Antibody variants against peptide-methionine (R)-S-oxide reductase

The target is a eukaryotic peptide-methionine (R)-S-oxide reductase: MAAPGSVQKSEEEWRAVLSPEQFRILREKGTEPKFTGEYDKVFEEGVYNCSGCGTPLYKSTTKFDSGCGWPAFYEGLPGAINRSPDPDGRRTEITCAACGGHLGHVFKGEGHKVPTDERHCVNSVSVKLVPGKSTL

The starting antibody Fv, with each chain numbered sequentially: VH: EVQLVQSGAEVKKPGASVKVSCKASGYDFTSSNFHWVRQAPGQGLEWIGGIFLDDGDTIYRRKFQGRVTMTADTSTSTVYMELSSLRSEDTAVYYCARGMMSYFAYWGQGTLVTVSS VL: DVQVTQSPSSLSASVGDRVTITCRSSQSITINRGSSDLSWYLHKPGKAPQLLIYESSNRESGVPDRFSGSGSGTDFTLTISSLQPEDFATYYCMQGYGGPWTFGQGTKVEIK

Nothing here comes from a measurement; every structure and every effect on binding is predicted.

1. Is the candidate with histidine in place of heavy-chain Met101 worth pursuing? Not for binding, which is predicted to stay about the same. In CDR-H3, methionine rests against the target's Phe64, Ser66, His112 and Lys113. Histidine keeps only Phe64 and His112 but adds a hydrogen bond to the latter, which may offset the lost packing. The starting design remains the running best.

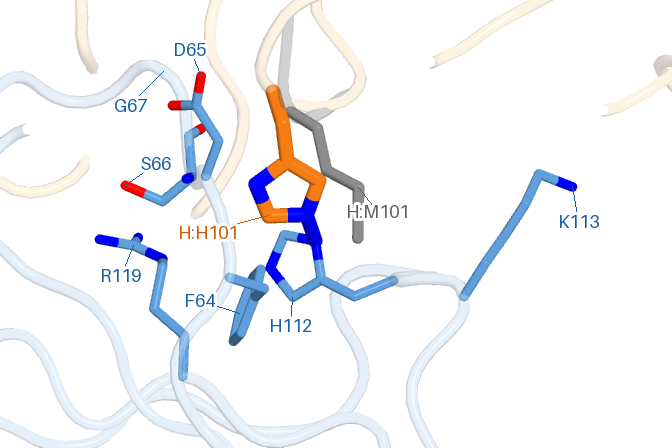
Histidine (orange) in place of heavy-chain Met101 (gray), with target residues in blue, including Phe64, Ser66, His112 and Lys113. Each close-up shows one of several predicted models, with close polar atoms joined by dashes; the text follows the consensus of the predictions, so the two can differ.

2. How does the candidate with tryptophan in place of heavy-chain Phe52 bind compared with the running best? It is predicted to bind more weakly and is set aside. This CDR-H2 phenylalanine lies against the target's Lys34 and Cys68. The larger ring may not fit there, but the variant cannot be placed reliably on the target, so crowding is only an inference.

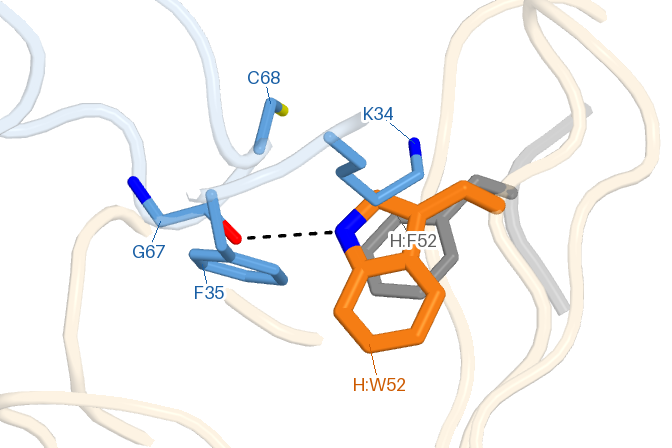
Tryptophan in place of heavy-chain Phe52, with target Lys34, Phe35, Gly67 and Cys68.

3. True or false: relative to the running best, would aspartate in place of light-chain Glu60 favor binding? False; predicted binding is essentially unaffected. Either acid at this CDR-L2 position forms a salt bridge with the target's Lys113, so the pairing seems to tolerate a shorter side chain. Light-chain Asn32 also gains packing against target Phe43, without evident benefit. Glutamate stays.

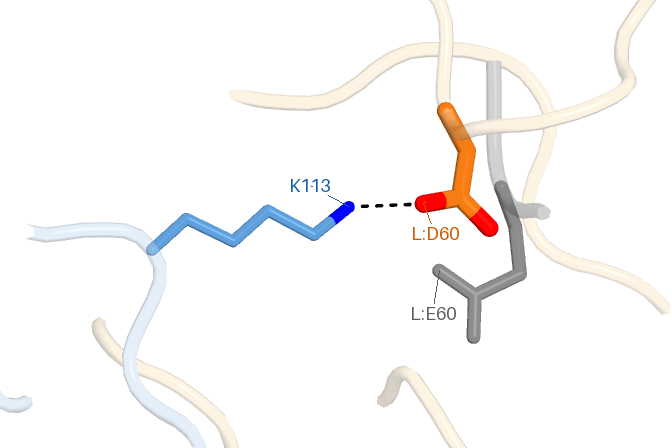
Aspartate in place of light-chain Glu60, with target Lys113.

4. Does glutamine in place of light-chain Gly98 help or harm binding? Neither, really, according to the prediction. This CDR-L3 glycine only grazes the target's Phe35 and Lys41, and glutamine finds no lasting partner despite its reach. The contact between light-chain Asn32 and target Phe43 appears here too, but the edit is not kept.

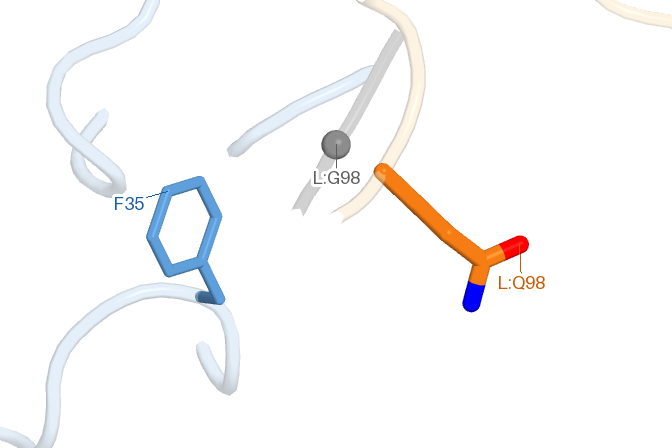
Glutamine in place of light-chain Gly98, with target Phe35.

5. Is phenylalanine in place of heavy-chain Leu53 worth pursuing? No, it is predicted to bind worse, so leucine stays. This CDR-H2 residue hydrogen-bonds through its backbone to the target's Arg90. Phenylalanine has the same backbone groups, and the variant yields no dependable model of the complex, so the contacts leave the loss unexplained.

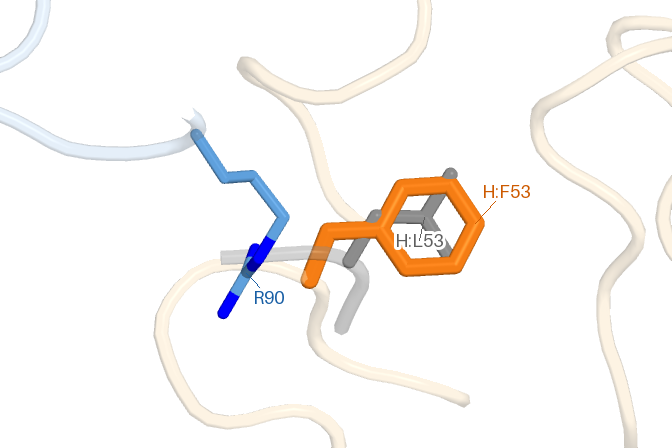
Phenylalanine in place of heavy-chain Leu53, with target Arg90.

6. How does tyrosine in place of light-chain Asp37 compare with the running best? Modelled binding is weaker, and the edit is dropped. In CDR-L1, aspartate forms a salt bridge with the target's Lys41 while sitting near the like charge of target Asp65. A neutral tyrosine would remove that repulsion, but it would also give up the bridge and add bulk. Its actual placement is uncertain, so either cost could be responsible.

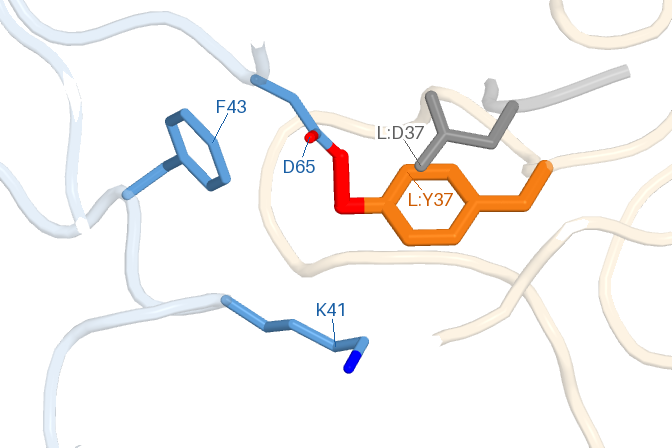
Tyrosine in place of light-chain Asp37, with target Lys41, Phe43 and Asp65.

7. True or false: would glutamate in place of light-chain Asp37 favor binding? False; it is expected to disfavor binding, so aspartate stays. No trustworthy bound arrangement emerges to show whether the bridge to target Lys41 survives, but keeping the negative charge is evidently not enough. Glutamate and tyrosine are both larger than aspartate, which suggests that this spot suits a short side chain.

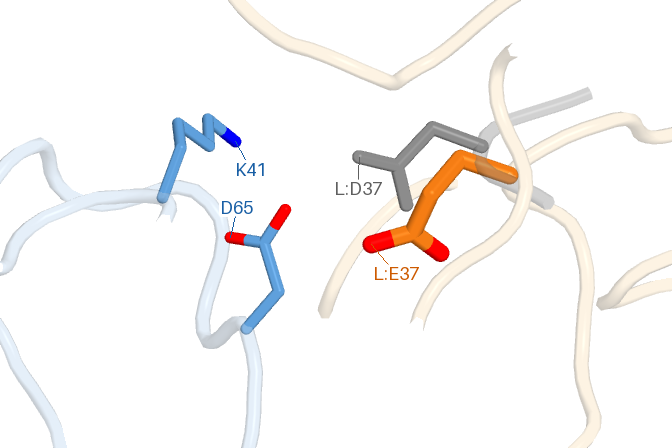
Glutamate in place of light-chain Asp37, with target Lys41 and Asp65.

8. Does lysine in place of heavy-chain Tyr27 help or harm? It harms predicted binding and is discarded. The tyrosine makes only glancing contact with the target's Gly109, and the lysine variant has no reliable bound structure, so direct contacts explain little. An aromatic residue here often supports the shape of CDR-H1, a job that a flexible, charged lysine may do poorly.

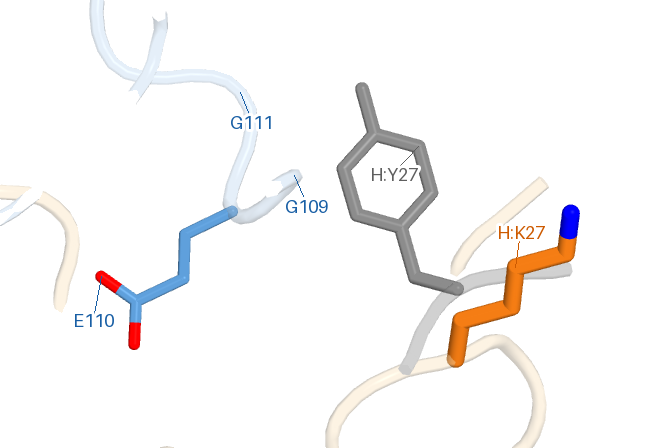
Lysine in place of heavy-chain Tyr27, with target Gly109, Glu110 and Gly111.

9. Is the candidate with histidine in place of light-chain Gly99 worth pursuing? Not for binding, which is computed to be about unchanged. In CDR-L3, histidine leans on the target's Phe35, which glycine hardly reaches, and light-chain Arg33 gains contact with target Glu45. However, light-chain Trp101 leaves Phe35, heavy-chain Asp54 loses its backbone hydrogen bond to target Arg91, and heavy-chain Asp55 comes off target Trp70. Gains and losses may cancel, and the edit is not kept.

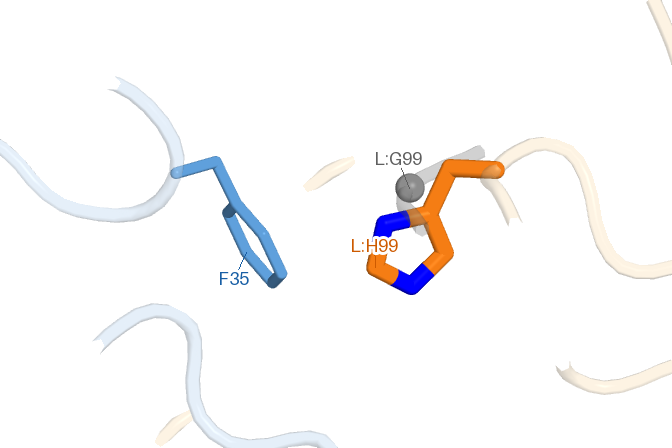
Histidine in place of light-chain Gly99, with target Phe35.

10. How does the candidate with aspartate in place of heavy-chain Ser31 bind? It is predicted to bind more weakly than the running best, so serine stays. This CDR-H1 serine sits against the target's Phe107 and hydrogen-bonds to its Glu110. Aspartate would replace a hydroxyl donor with a negative charge beside that glutamate. Repulsion is a plausible cause, although the variant's structure is too uncertain to show it.

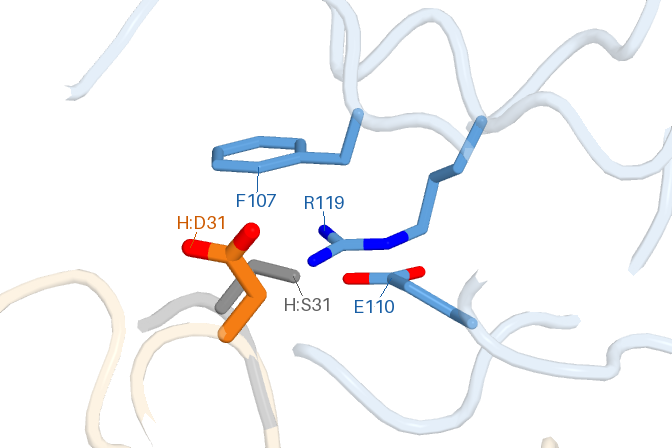
Aspartate in place of heavy-chain Ser31, with target Phe107, Glu110 and Arg119.

11. True or false: would isoleucine in place of heavy-chain Asn33 favor binding? False; the prediction is about level, and the running best stands. From CDR-H1, isoleucine presses against the target's Cys68, which asparagine only brushes, and heavy-chain Asp57 gains a salt bridge with target Lys34. In exchange, the heavy chain loses the Asp54 backbone bond to target Arg91, the packing of Asp55 on target Trp70 and that of Ile59 on target Phe35. The closer local fit seems to be paid for nearby.

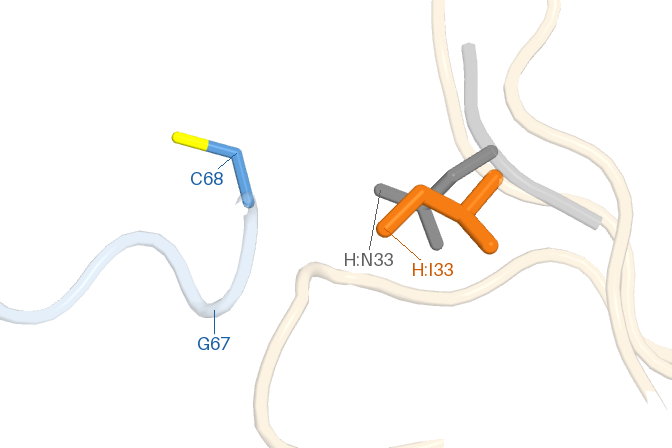
Isoleucine in place of heavy-chain Asn33, with target Gly67 and Cys68.

12. Does glutamate in place of heavy-chain Asp55 help or harm? Neither, as modelled, so aspartate is retained. Both acids at this CDR-H2 position lie against the target's Trp70, but the longer one moves its salt bridge from target Lys34 to target Arg91. Light-chain Tyr97 also stops packing against target Lys41. Trading one positive partner for another appears to bring no net gain.

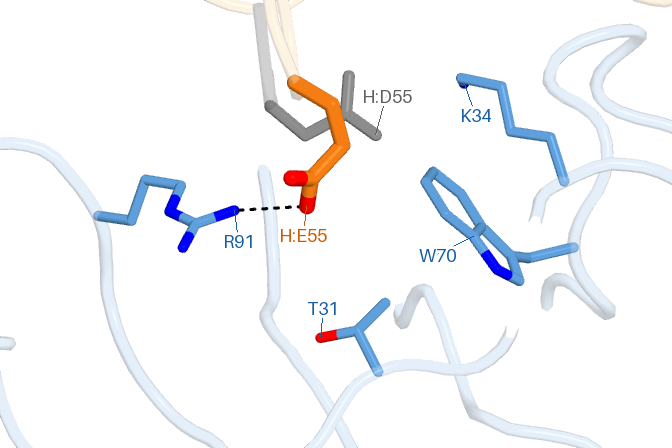
Glutamate in place of heavy-chain Asp55, with target Lys34, Trp70 and Arg91.

13. Is glycine in place of heavy-chain Met101 worth pursuing? Yes, it is predicted to bind better, and this candidate becomes the running best. Methionine's packing against the target's Phe64, Ser66, His112 and Lys113 gives way to a backbone-to-backbone hydrogen bond with Ser66. Glycine's small size and flexibility may let CDR-H3 approach that target loop in a way that neither methionine nor histidine allows. The gain comes even though light-chain Glu55 now lies near the like charge of target Asp65.

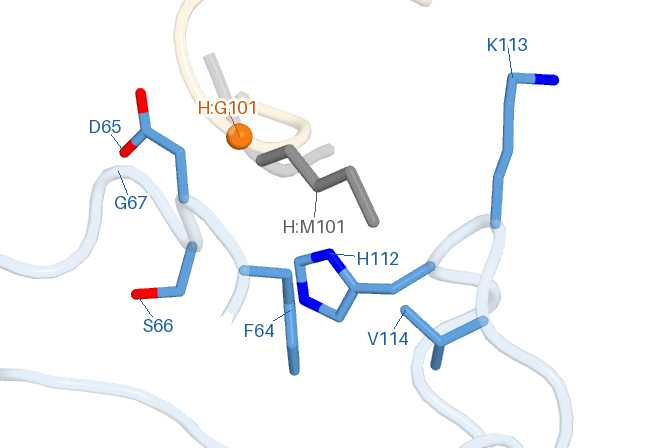
Glycine in place of heavy-chain Met101, with target Phe64, Ser66, His112 and Lys113.

14. How does leucine in place of heavy-chain Met100 compare with the running best? It is predicted to bind more tightly and is carried forward alongside heavy-chain Gly101. Both side chains at this CDR-H3 position rest on the target's Gly111 and His112, so the partners alone do not explain the gain. The branched, less flexible leucine may fit them better. Light-chain Glu55 is also no longer close to target Asp65, which could contribute.

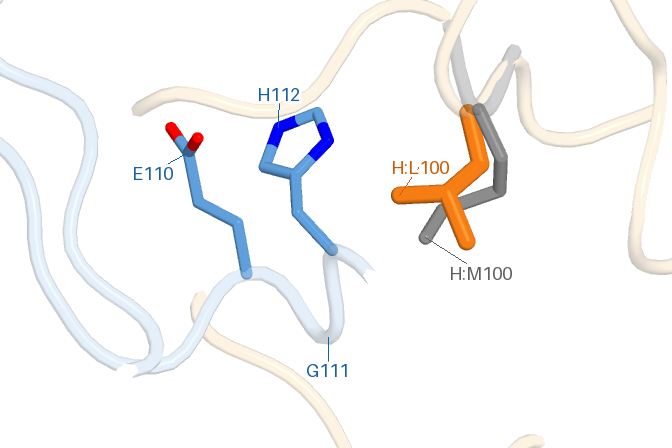
Leucine in place of heavy-chain Met100, with target Glu110, Gly111 and His112.

15. True or false: would tyrosine in place of light-chain Asn32 favor binding? False; computed binding is much the same, and the edit is left out. Where this CDR-L1 asparagine skims the target's Phe43, tyrosine packs against Phe43 and Phe64 and hydrogen-bonds to the backbone of target Asp65. Heavy-chain Ser102 also gains hydrogen bonds to target Lys41 and Asp65. Perhaps offsetting this, heavy-chain Gly101 loses its bond with target Ser66, and heavy-chain Asp57 comes off target Lys34.

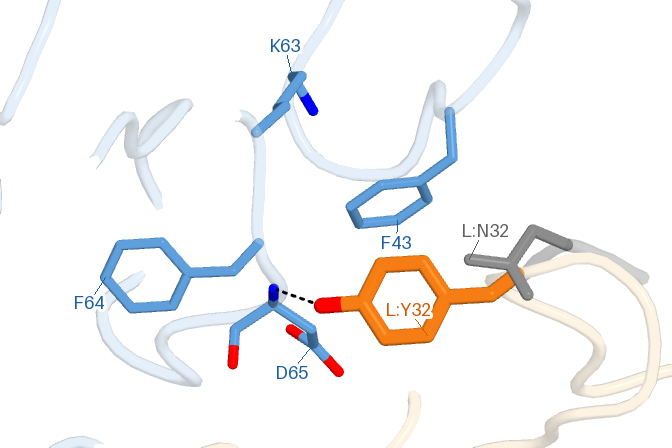
Tyrosine in place of light-chain Asn32, with target Phe43, Phe64 and Asp65.

16. Does threonine in place of heavy-chain Asp28 help or harm? Neither, really, in the prediction, so the running best is unchanged. This CDR-H1 aspartate scarcely meets the target's Lys108 and Gly109. Threonine hydrogen-bonds to the backbone of both, packs against Gly109 and also bonds to it backbone to backbone. Light-chain Glu55, meanwhile, returns close to target Asp65. That repulsion, or the cost of stripping water from polar groups, may absorb the benefit.

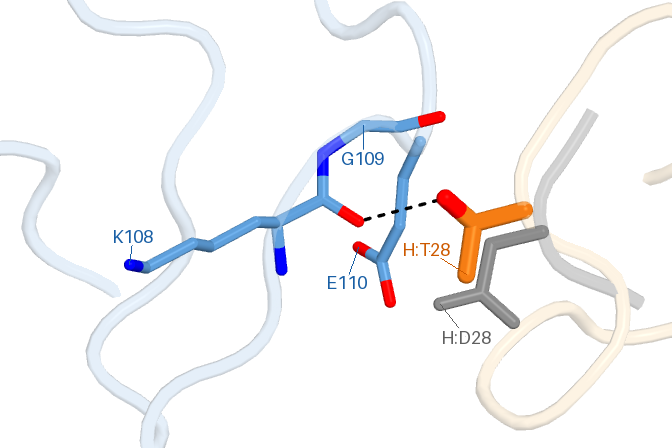
Threonine in place of heavy-chain Asp28, with target Lys108, Gly109 and Glu110.

17. Is isoleucine in place of light-chain Gly99 worth pursuing? Yes, it is predicted to bind better and is kept. In the running best this glycine has no stable target contact, whereas isoleucine packs against the target's Phe35. Heavy-chain Ser102 also gains hydrogen bonds to target Lys41 and Asp65. On the light chain, Trp101 leaves Phe35, Tyr97 loses its backbone bond to target Lys41, and Glu55 nears target Asp65. A nonpolar side chain may suit the phenyl ring better than histidine does, though histidine is tested only before the CDR-H3 edits.

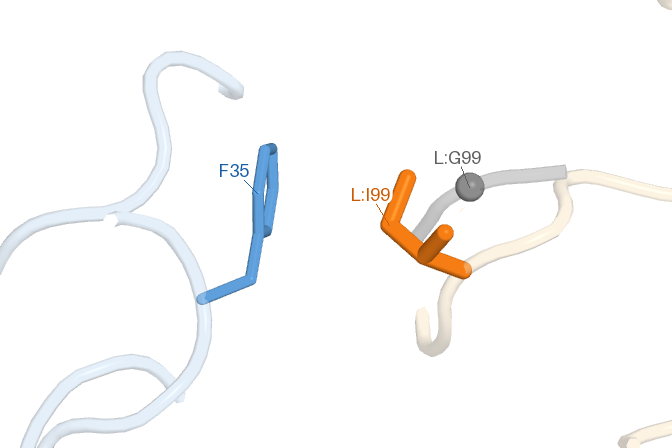
Isoleucine in place of light-chain Gly99, with target Phe35.

Candidate 17 is the best overall, combining heavy-chain Leu100 and Gly101 with light-chain Ile99. It is predicted to bind far better than the start, with moderate confidence in its modelled interface.

Its sequence is: VH: EVQLVQSGAEVKKPGASVKVSCKASGYDFTSSNFHWVRQAPGQGLEWIGGIFLDDGDTIYRRKFQGRVTMTADTSTSTVYMELSSLRSEDTAVYYCARGLGSYFAYWGQGTLVTVSS VL: DVQVTQSPSSLSASVGDRVTITCRSSQSITINRGSSDLSWYLHKPGKAPQLLIYESSNRESGVPDRFSGSGSGTDFTLTISSLQPEDFATYYCMQGYGIPWTFGQGTKVEIK

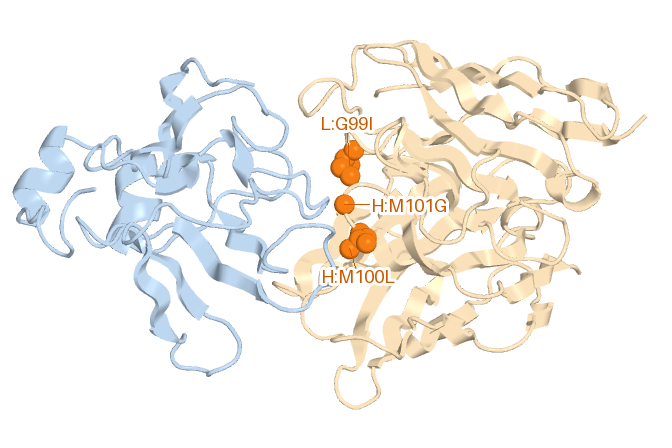
The whole final complex, with the target pale blue, the binder pale orange and the side chains that differ from the start as orange spheres.

What does this target want from a binder? In CDR-H3, the predictions favor leucine at heavy-chain 100, against target Gly111 and His112, followed by glycine at 101. The glycine's bond to target Ser66 is not among the final contacts, so smallness or flexibility may matter more than that bond. They also favor a branched hydrophobe at light-chain 99, joining heavy-chain Phe52 and Ile59 around target Phe35.

Around these positions, the modelled interface pairs acids with the target's positive charges. Heavy-chain Asp54 and Asp55 meet target Lys34, and Asp54 also reaches target Arg119. The short light-chain Asp37 meets target Lys41, while either acid at light-chain 60 serves target Lys113. Small hydroxyl side chains supply hydrogen bonds, from heavy-chain Ser31 to target Glu110 and from heavy-chain Ser102 to target Lys41 and Asp65.

The predictions disfavor the larger residues tried at heavy-chain 52 and 53 and light-chain 37, aspartate at heavy-chain 31, and lysine in place of heavy-chain Tyr27. They also give no reason to chase contacts for their own sake, since those added at heavy-chain 28 and 33 and light-chain 32 leave predicted binding about the same.